Tuning a minibinder against a Pseudomonas DUF3077 domain-containing protein

The target was a DUF3077 domain-containing protein from Pseudomonas.

Target sequence: MNCPATTREAREQLLTTARSFHHFEYRPEKKYLLQVLPGNPAIEALNSSSCLLASVTSFLARLIDGDTDANEIYAVLFMVETTKALIDSATTSVEFGNRPGGAQ

Starting binder sequence: QSFQEELEEEFEELLENYEDGGDPEEIAREFLENVLGIEIIDDDDEEEIAEEVSLFVKAYLKALA

Predicted complex (target, then binder):
């Protein structure tokens, strides 16, 4: 019985997909400003997203104590948006099997 | 906690680079690309993105203090 699709090696070889995100609300045209770079190990994107989310959690815990201004809220929003883009890029790779060399 | 500690070390390094008079746009691009795997799509937006990165790093480190 073989389980190749979910093996550790297959997971570590999956690559990020291009994922555009983030736009300035004040501009009349929606124009994405950032892109998750395609072709990096998807596990690295997931690790980065986990670290960013842990930082958001720690940040929010301090905000409950009342040390908050608008810039801090913006920083949280930026980190969450970035976290989501990294997860989406990696999730697409897991779903469709984006590997080096186009393996089946 | 090791993942969070690694990111916090990266944030502290970014702040030091800003304080040492480093180019804000280069610092932001390097952080986004090398730490997060993210690129700025249009070079014309680098200055505004650099301001966002600086703001978020400073706000985060202030909250830690």
């Amino acid at each position: 019985m073989n389980c190749p699709a979910t093996t550790r090696e297959a997971r570590e070889q999956l690559l990020t997909t291009a994922r555009s995100f983030h736009h300035f609300e004040y501009r009349p045209e929606k124009k994405y400003l950032l892109q998750v770079l395609p072709g990096n190990p998807a596990i690295e994107a997931l690790n980065s997203s986990s670290c960013l989310l842990a930082s958001v959690t720690s940040f929010l815990a301090r905000l409950i104590d009342g040390d908050t201004d608008a810039n801090e809220i913006y920083a949280v929003l930026f980190m969450v948006e970035t976290t989501k883009a990294l997860i989406d890029s990696a999730t697409t790779s897991v779903e469709f099997g984006n590997r080096p060399g186009g393996a089946q | 906690q090791s993942f969070q500690e690694e990111l916090e070390e990266e944030f502290e390094e970014l702040l030091e680079n800003y304080e040492d008079g480093g180019d804000p746009e280069e610092i932001a691009r390097e952080f986004l690309e090398n730490v997060l795997g993210i690129e700025i799509i249009d070079d014309d937006d680098e200055e505004e993105i650099a301001e966002e990165v600086s703001l978020f790093v400073k706000a985060y480190l202030k909250a830690l203090a």

The structures here were modeled, and every effect on binding was predicted from them rather than measured.

The first candidate carried G37Y, at a binder loop glycine whose backbone hydrogen-bonded to target L37. The calculation was essentially indifferent, and the starting sequence remained the working design. The tyrosine kept the backbone bond, touched target N40 and hydrogen-bonded to target E44, so extra contacts alone brought no clear gain.

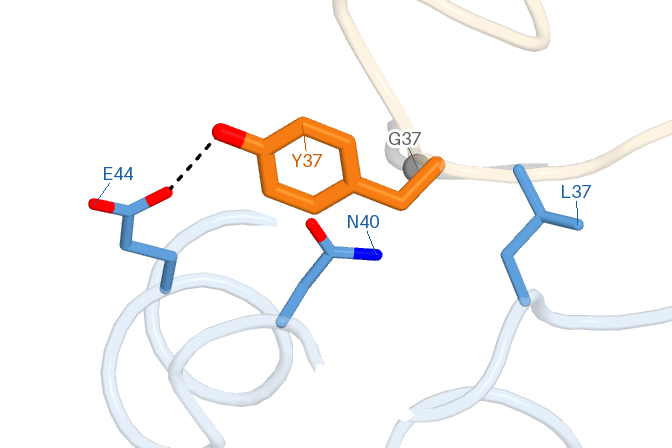
G37Y is shown near target L37, N40 and E44, with the old residue gray, the new one orange and the target's residues blue. Dashes in these pictures mark polar contacts in a single prediction; the text follows the consensus of the predictions, so the two can differ.

The next candidate combined L36F, I38W and D45R. Binder L36, in helix 2, had only grazed the target; strand residue I38 lay against target F21, V36, L34 and L86; and D45, in helix 3, formed salt bridges with target R27 and K31. The set was strongly disfavored by the calculation. No reliable pose emerged, though crowding by the rings or repulsion of the arginine could have contributed.

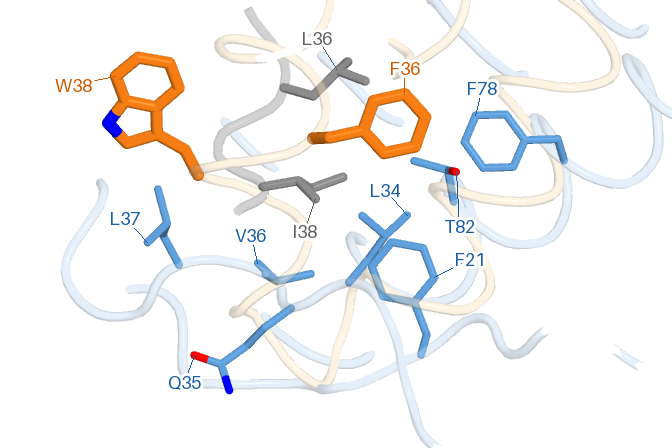
I38W and L36F are overlaid on the earlier pose near target F21, L34 and V36.

Another candidate joined I38L in the strand with F56M in helix 3, where the phenylalanine met target F78 and M79, and A65Q at the terminus, which brushed target R62. It outperformed the start by a wide margin in silico and became the working design. Binder L38 retained target F21 and V36, M56 kept the same partners, and Q65 stayed peripheral. Binder F11 and Y60 both gained target L52, and Y60 also reached target M79. The hydrophobic face may have settled more closely, but no single mutation could be credited.

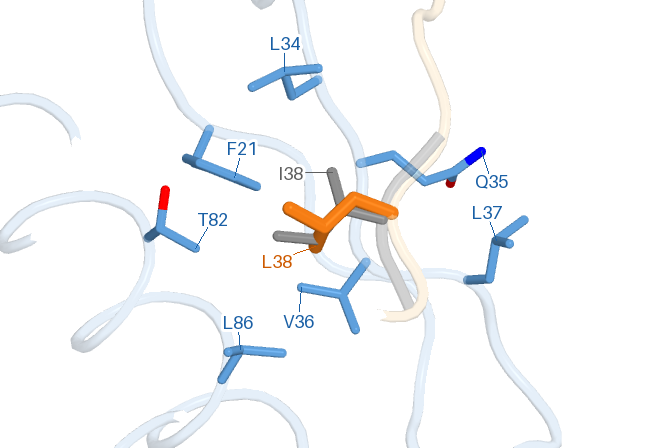
I38L is shown among target F21, L34, V36 and L86.

A63L enlarged a helix 3 alanine that rested on target S55 and F59. This candidate underperformed the working design in silico. The leucine reached target S58, F59 and R62, but the newly gained contacts of binder F11 and Y60 disappeared, suggesting that its bulk shifted the helix.

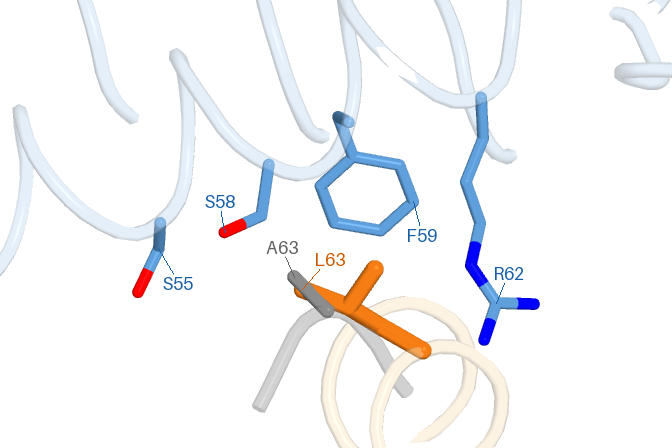
A63L appears beside target S55, S58, F59 and R62.

A63F put an aromatic ring at the same alanine. The calculation disfavored it heavily. The ring met target F59, R62, L63 and E72, while binder F11 and Y60 lost target L52, and binder Q4 lost target C51. A small residue here probably let the rest of the binder seat well.

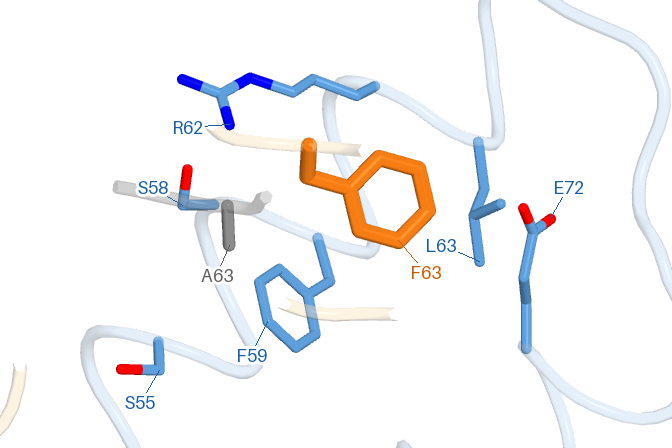
A63F appears beside target F59, R62, L63 and E72.

In helix 1, F11P replaced the ring that leaned on target L52. The candidate underperformed badly in silico. Proline made no lasting target contact and, lacking a backbone amide hydrogen, probably disturbed the helix too.

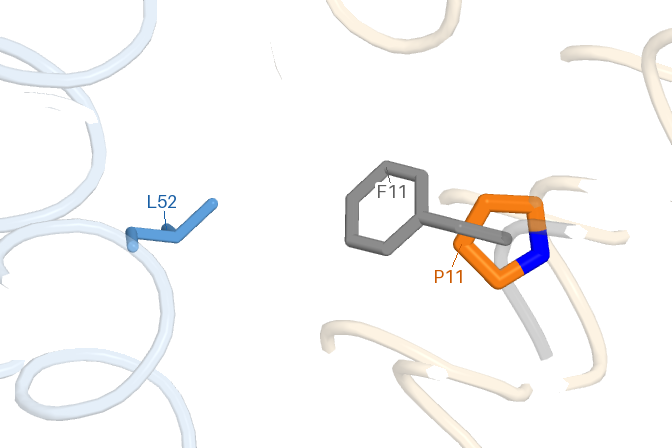
F11P is shown with target L52.

E39F changed a strand residue that paired its backbone with target Q35 and lay against target L37. It was strongly disfavored, and the model could not place the binder with confidence. An added hydrophobic ring may have upset the strand pairing, but there were no dependable contacts to confirm this.

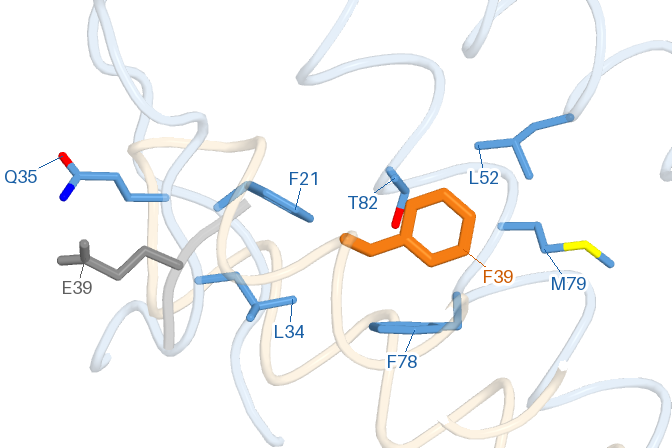
E39F is overlaid on the earlier pose with target F21, L34, Q35 and F78.

F11L, I40V and A59I came together. Binder F11 touched target L52, strand residue I40 skimmed target L33 and L34, and A59 in helix 3 met target F59. The calculation disfavored the combination. Binder I59 added target E72 and M79, and V40 settled on target L34, but L11 had no stable partner and binder Y60 and A63 each lost some packing. The losses may have outweighed the gains.

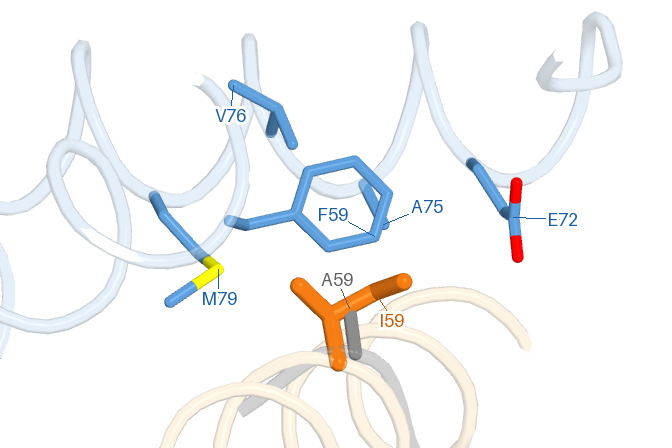
A59I is shown among target F59, E72, A75 and M79.

Y60W enlarged the helix 3 tyrosine lying across target L52, S55 and M79. It underperformed in silico. Tryptophan kept those partners, added target C51 and hydrogen-bonded to target S55, yet binder Q4 and F11 lost their hold on target C51 and L52. The larger ring seemed to compete with helix 1 for space.

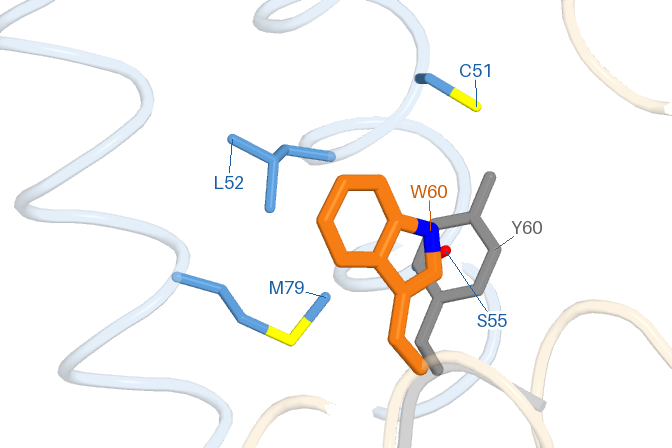
Y60W is shown against target C51, L52, S55 and M79.

K62L removed a helix 3 lysine that formed a salt bridge with target E72 while sitting near the like charge of target R62. The calculation went strongly against it. Leucine kept a backbone hydrogen bond to target R62 and touched target F59 and E72, but the bridge was gone, as were those from binder D42 and D45 to target K31. The charge pair was probably worth more than relief from repulsion.

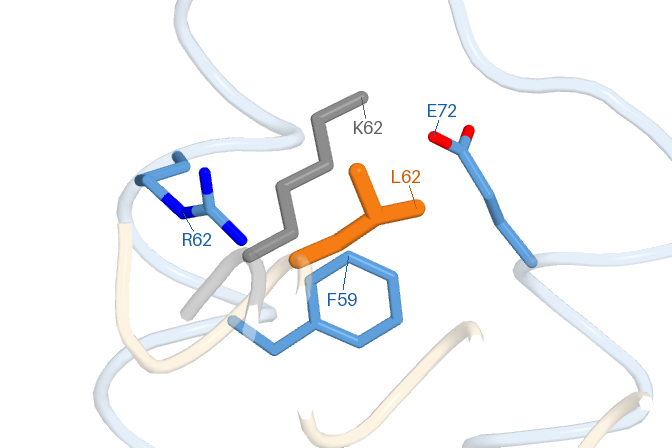
K62L appears with target F59, R62 and E72.

I49F, A63D and Q65D altered a helix 3 isoleucine resting on target L33 and L34, the alanine beside target S55 and F59, and the terminus near target R62. This candidate greatly underperformed in silico and had no trustworthy pose. Crowding at binder position 49 or a partly buried charge at 63 were plausible causes.

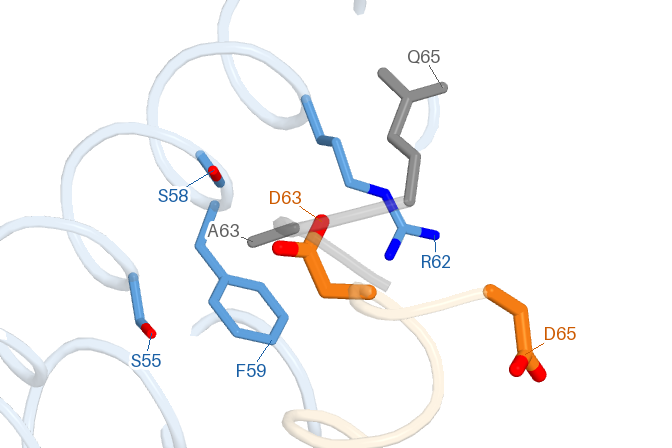
A63D and Q65D are shown near target S55, S58, F59 and R62.

E52L, M56F and A63F all fell in helix 3. Binder E52 hydrogen-bonded to target H22, M56 contacted target F78 and M79, and A63 sat by target S55 and F59. The trio was sharply disfavored by the calculation. The new leucine touched target Y74 but lost the hydrogen bond, binder F56 added target A75, and F63 reached target R62. Since A63F had fared poorly alone, the other mutations could not be judged.

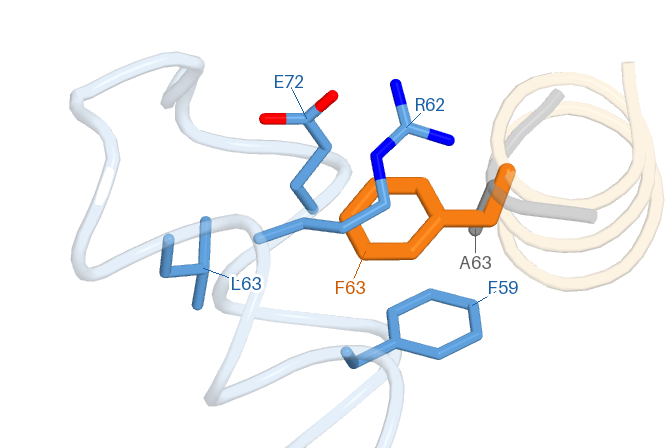
A63F is shown near target F59, R62, L63 and E72, with the old binder overlaid on the new pose.

Y60M exchanged the tyrosine over target L52, S55 and M79 for a flexible chain. In silico, it underperformed by a large margin. Methionine kept target S55 and M79 and found target F59, but neither it nor binder F11 held target L52. The flat ring apparently covered this patch better.

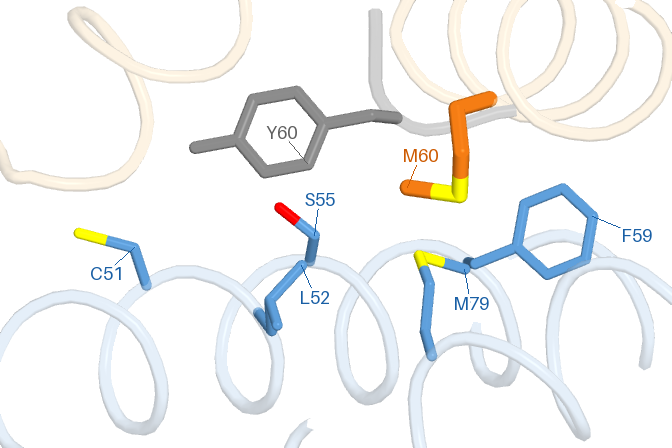
Y60M is shown with target L52, S55, F59 and M79.

E39Y, I41V and I49F involved the binder residue paired with target Q35, a loop isoleucine running along target Y32 through Q35 with a backbone bond to target L33, and the isoleucine on target L33 and L34. The calculation strongly disfavored them. The binding arrangement was uncertain, perhaps because all three disturbed the fit along one target strand.

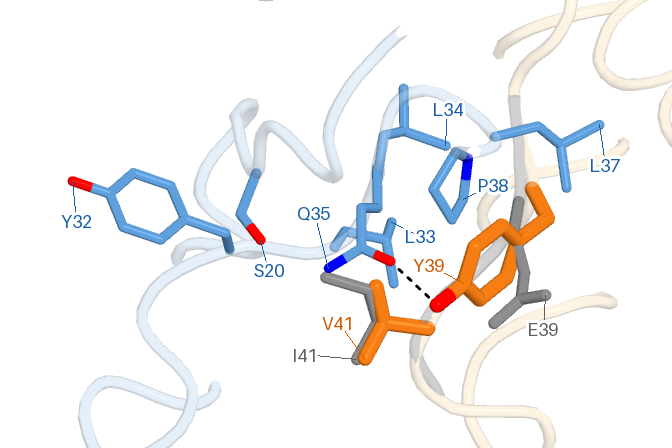
I41V and E39Y appear alongside target Y32, L33, L34 and Q35.

G37I, D45E and A59Q changed the glycine bonded to target L37, the aspartate bridging target R27 and K31, and the alanine on target F59. This set also underperformed severely in silico. No convincing complex resulted; a branched residue might have strained the loop, but the cause remained unresolved.

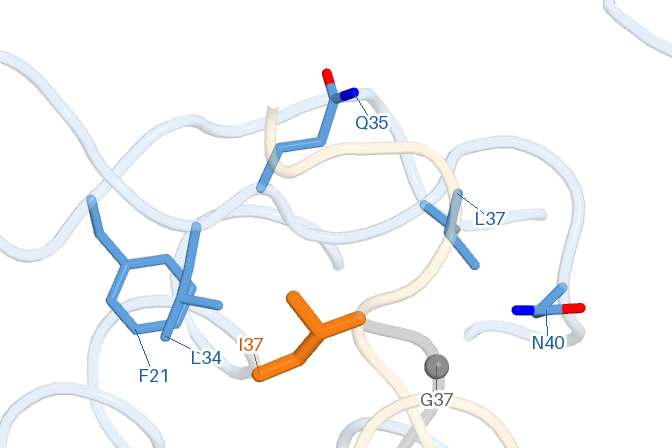
G37I is overlaid on the earlier pose near target Q35, L37 and N40.

A59V alone modestly enlarged that alanine facing target F59. It was favored by the calculation and was carried into the working design. Valine kept target F59 and added target E72, A75 and M79, while binder I40 gained target L34. It likely filled spare room without displacing its neighbors.

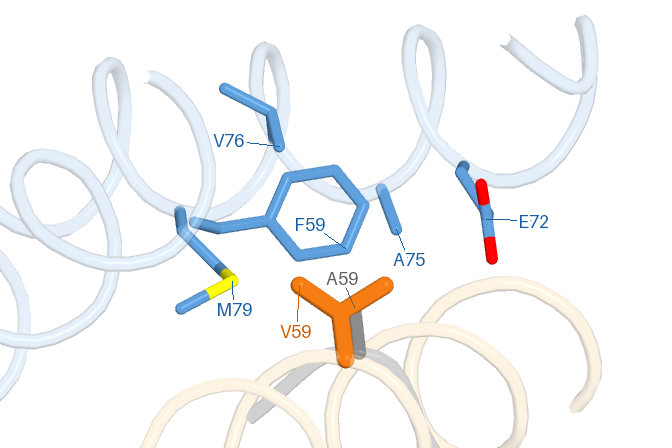
A59V is shown among target F59, E72, A75 and M79.

L38F replaced the strand leucine nestled against target F21 and V36. It underperformed the new working design in silico. The ring kept both partners and added target Q35, T82 and L86, so the contacts did not explain the result.

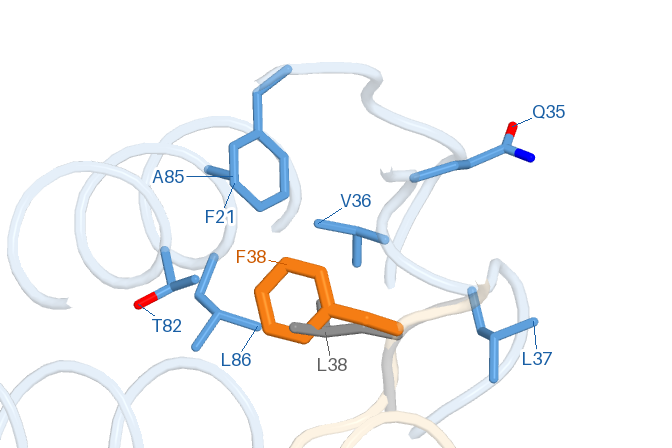
L38F is shown among target F21, V36, T82 and L86.

L38M, I40Q and E52K changed that same leucine, the isoleucine on target L34, and the glutamate now hydrogen-bonded to target H22 and Y74. The calculation disfavored this candidate by a wide margin and gave no dependable pose. A polar group on the strand or the reversed charge could have been responsible.

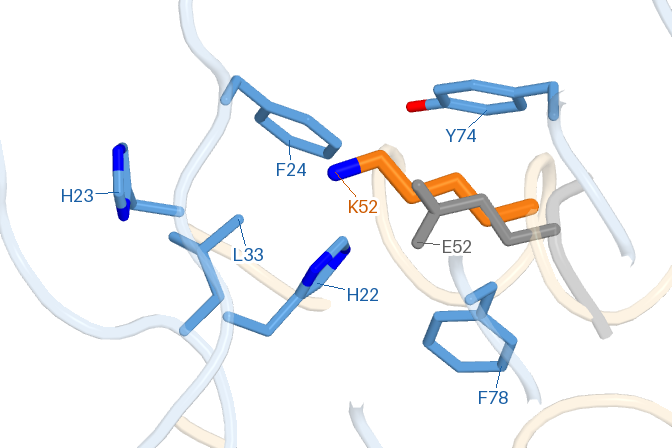
E52K is overlaid on the earlier pose near target H22, F24, Y74 and F78.

The best design overall carried I38L, F56M, A59V and A65Q, and it far outperformed the start in silico, with a confidently modeled interface.

Final binder sequence: QSFQEELEEEFEELLENYEDGGDPEEIAREFLENVLGLEIIDDDDEEEIAEEVSLMVKVYLKALQ

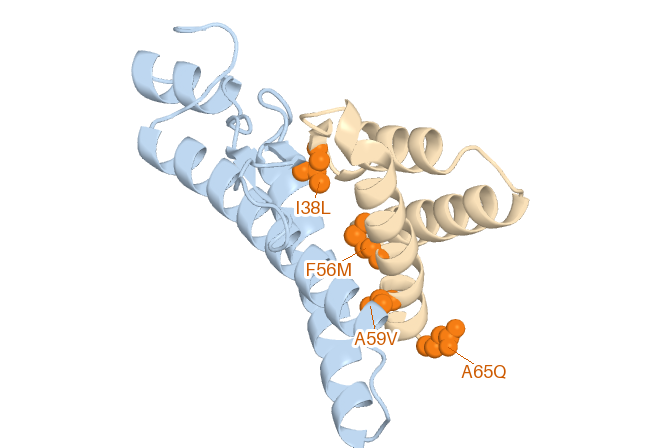
The final complex is shown with the target pale blue, the binder pale orange and the side chains changed from the start as orange spheres.

For this target, the predictions favored a binder whose positions 37, 39 and 41 paired backbones with target L37, Q35 and L33. Aliphatic side chains at binder 38, 40, 41 and 49 covered the neighboring surface, including target F21, L34 and V36. Along the target's helices, the preferred binder placed aromatic F11 and Y60 on target L52, M56 on target F78 and M79, a compact valine at 59 and a small alanine at 63.

The favored design also kept its polar partnerships: acidic binder D42, D45 and E48 facing target K31 and R27, binder E52 bonding to target H22 and Y74, and binder K62 pairing with target E72. The calculations argued against proline at binder position 11, phenylalanine at 38 or 39, tryptophan or methionine at 60, leucine at 62 and bulk at 63. Larger side chains often gained local contacts while costing others, so the predictions favored modest growth that left the existing interface intact.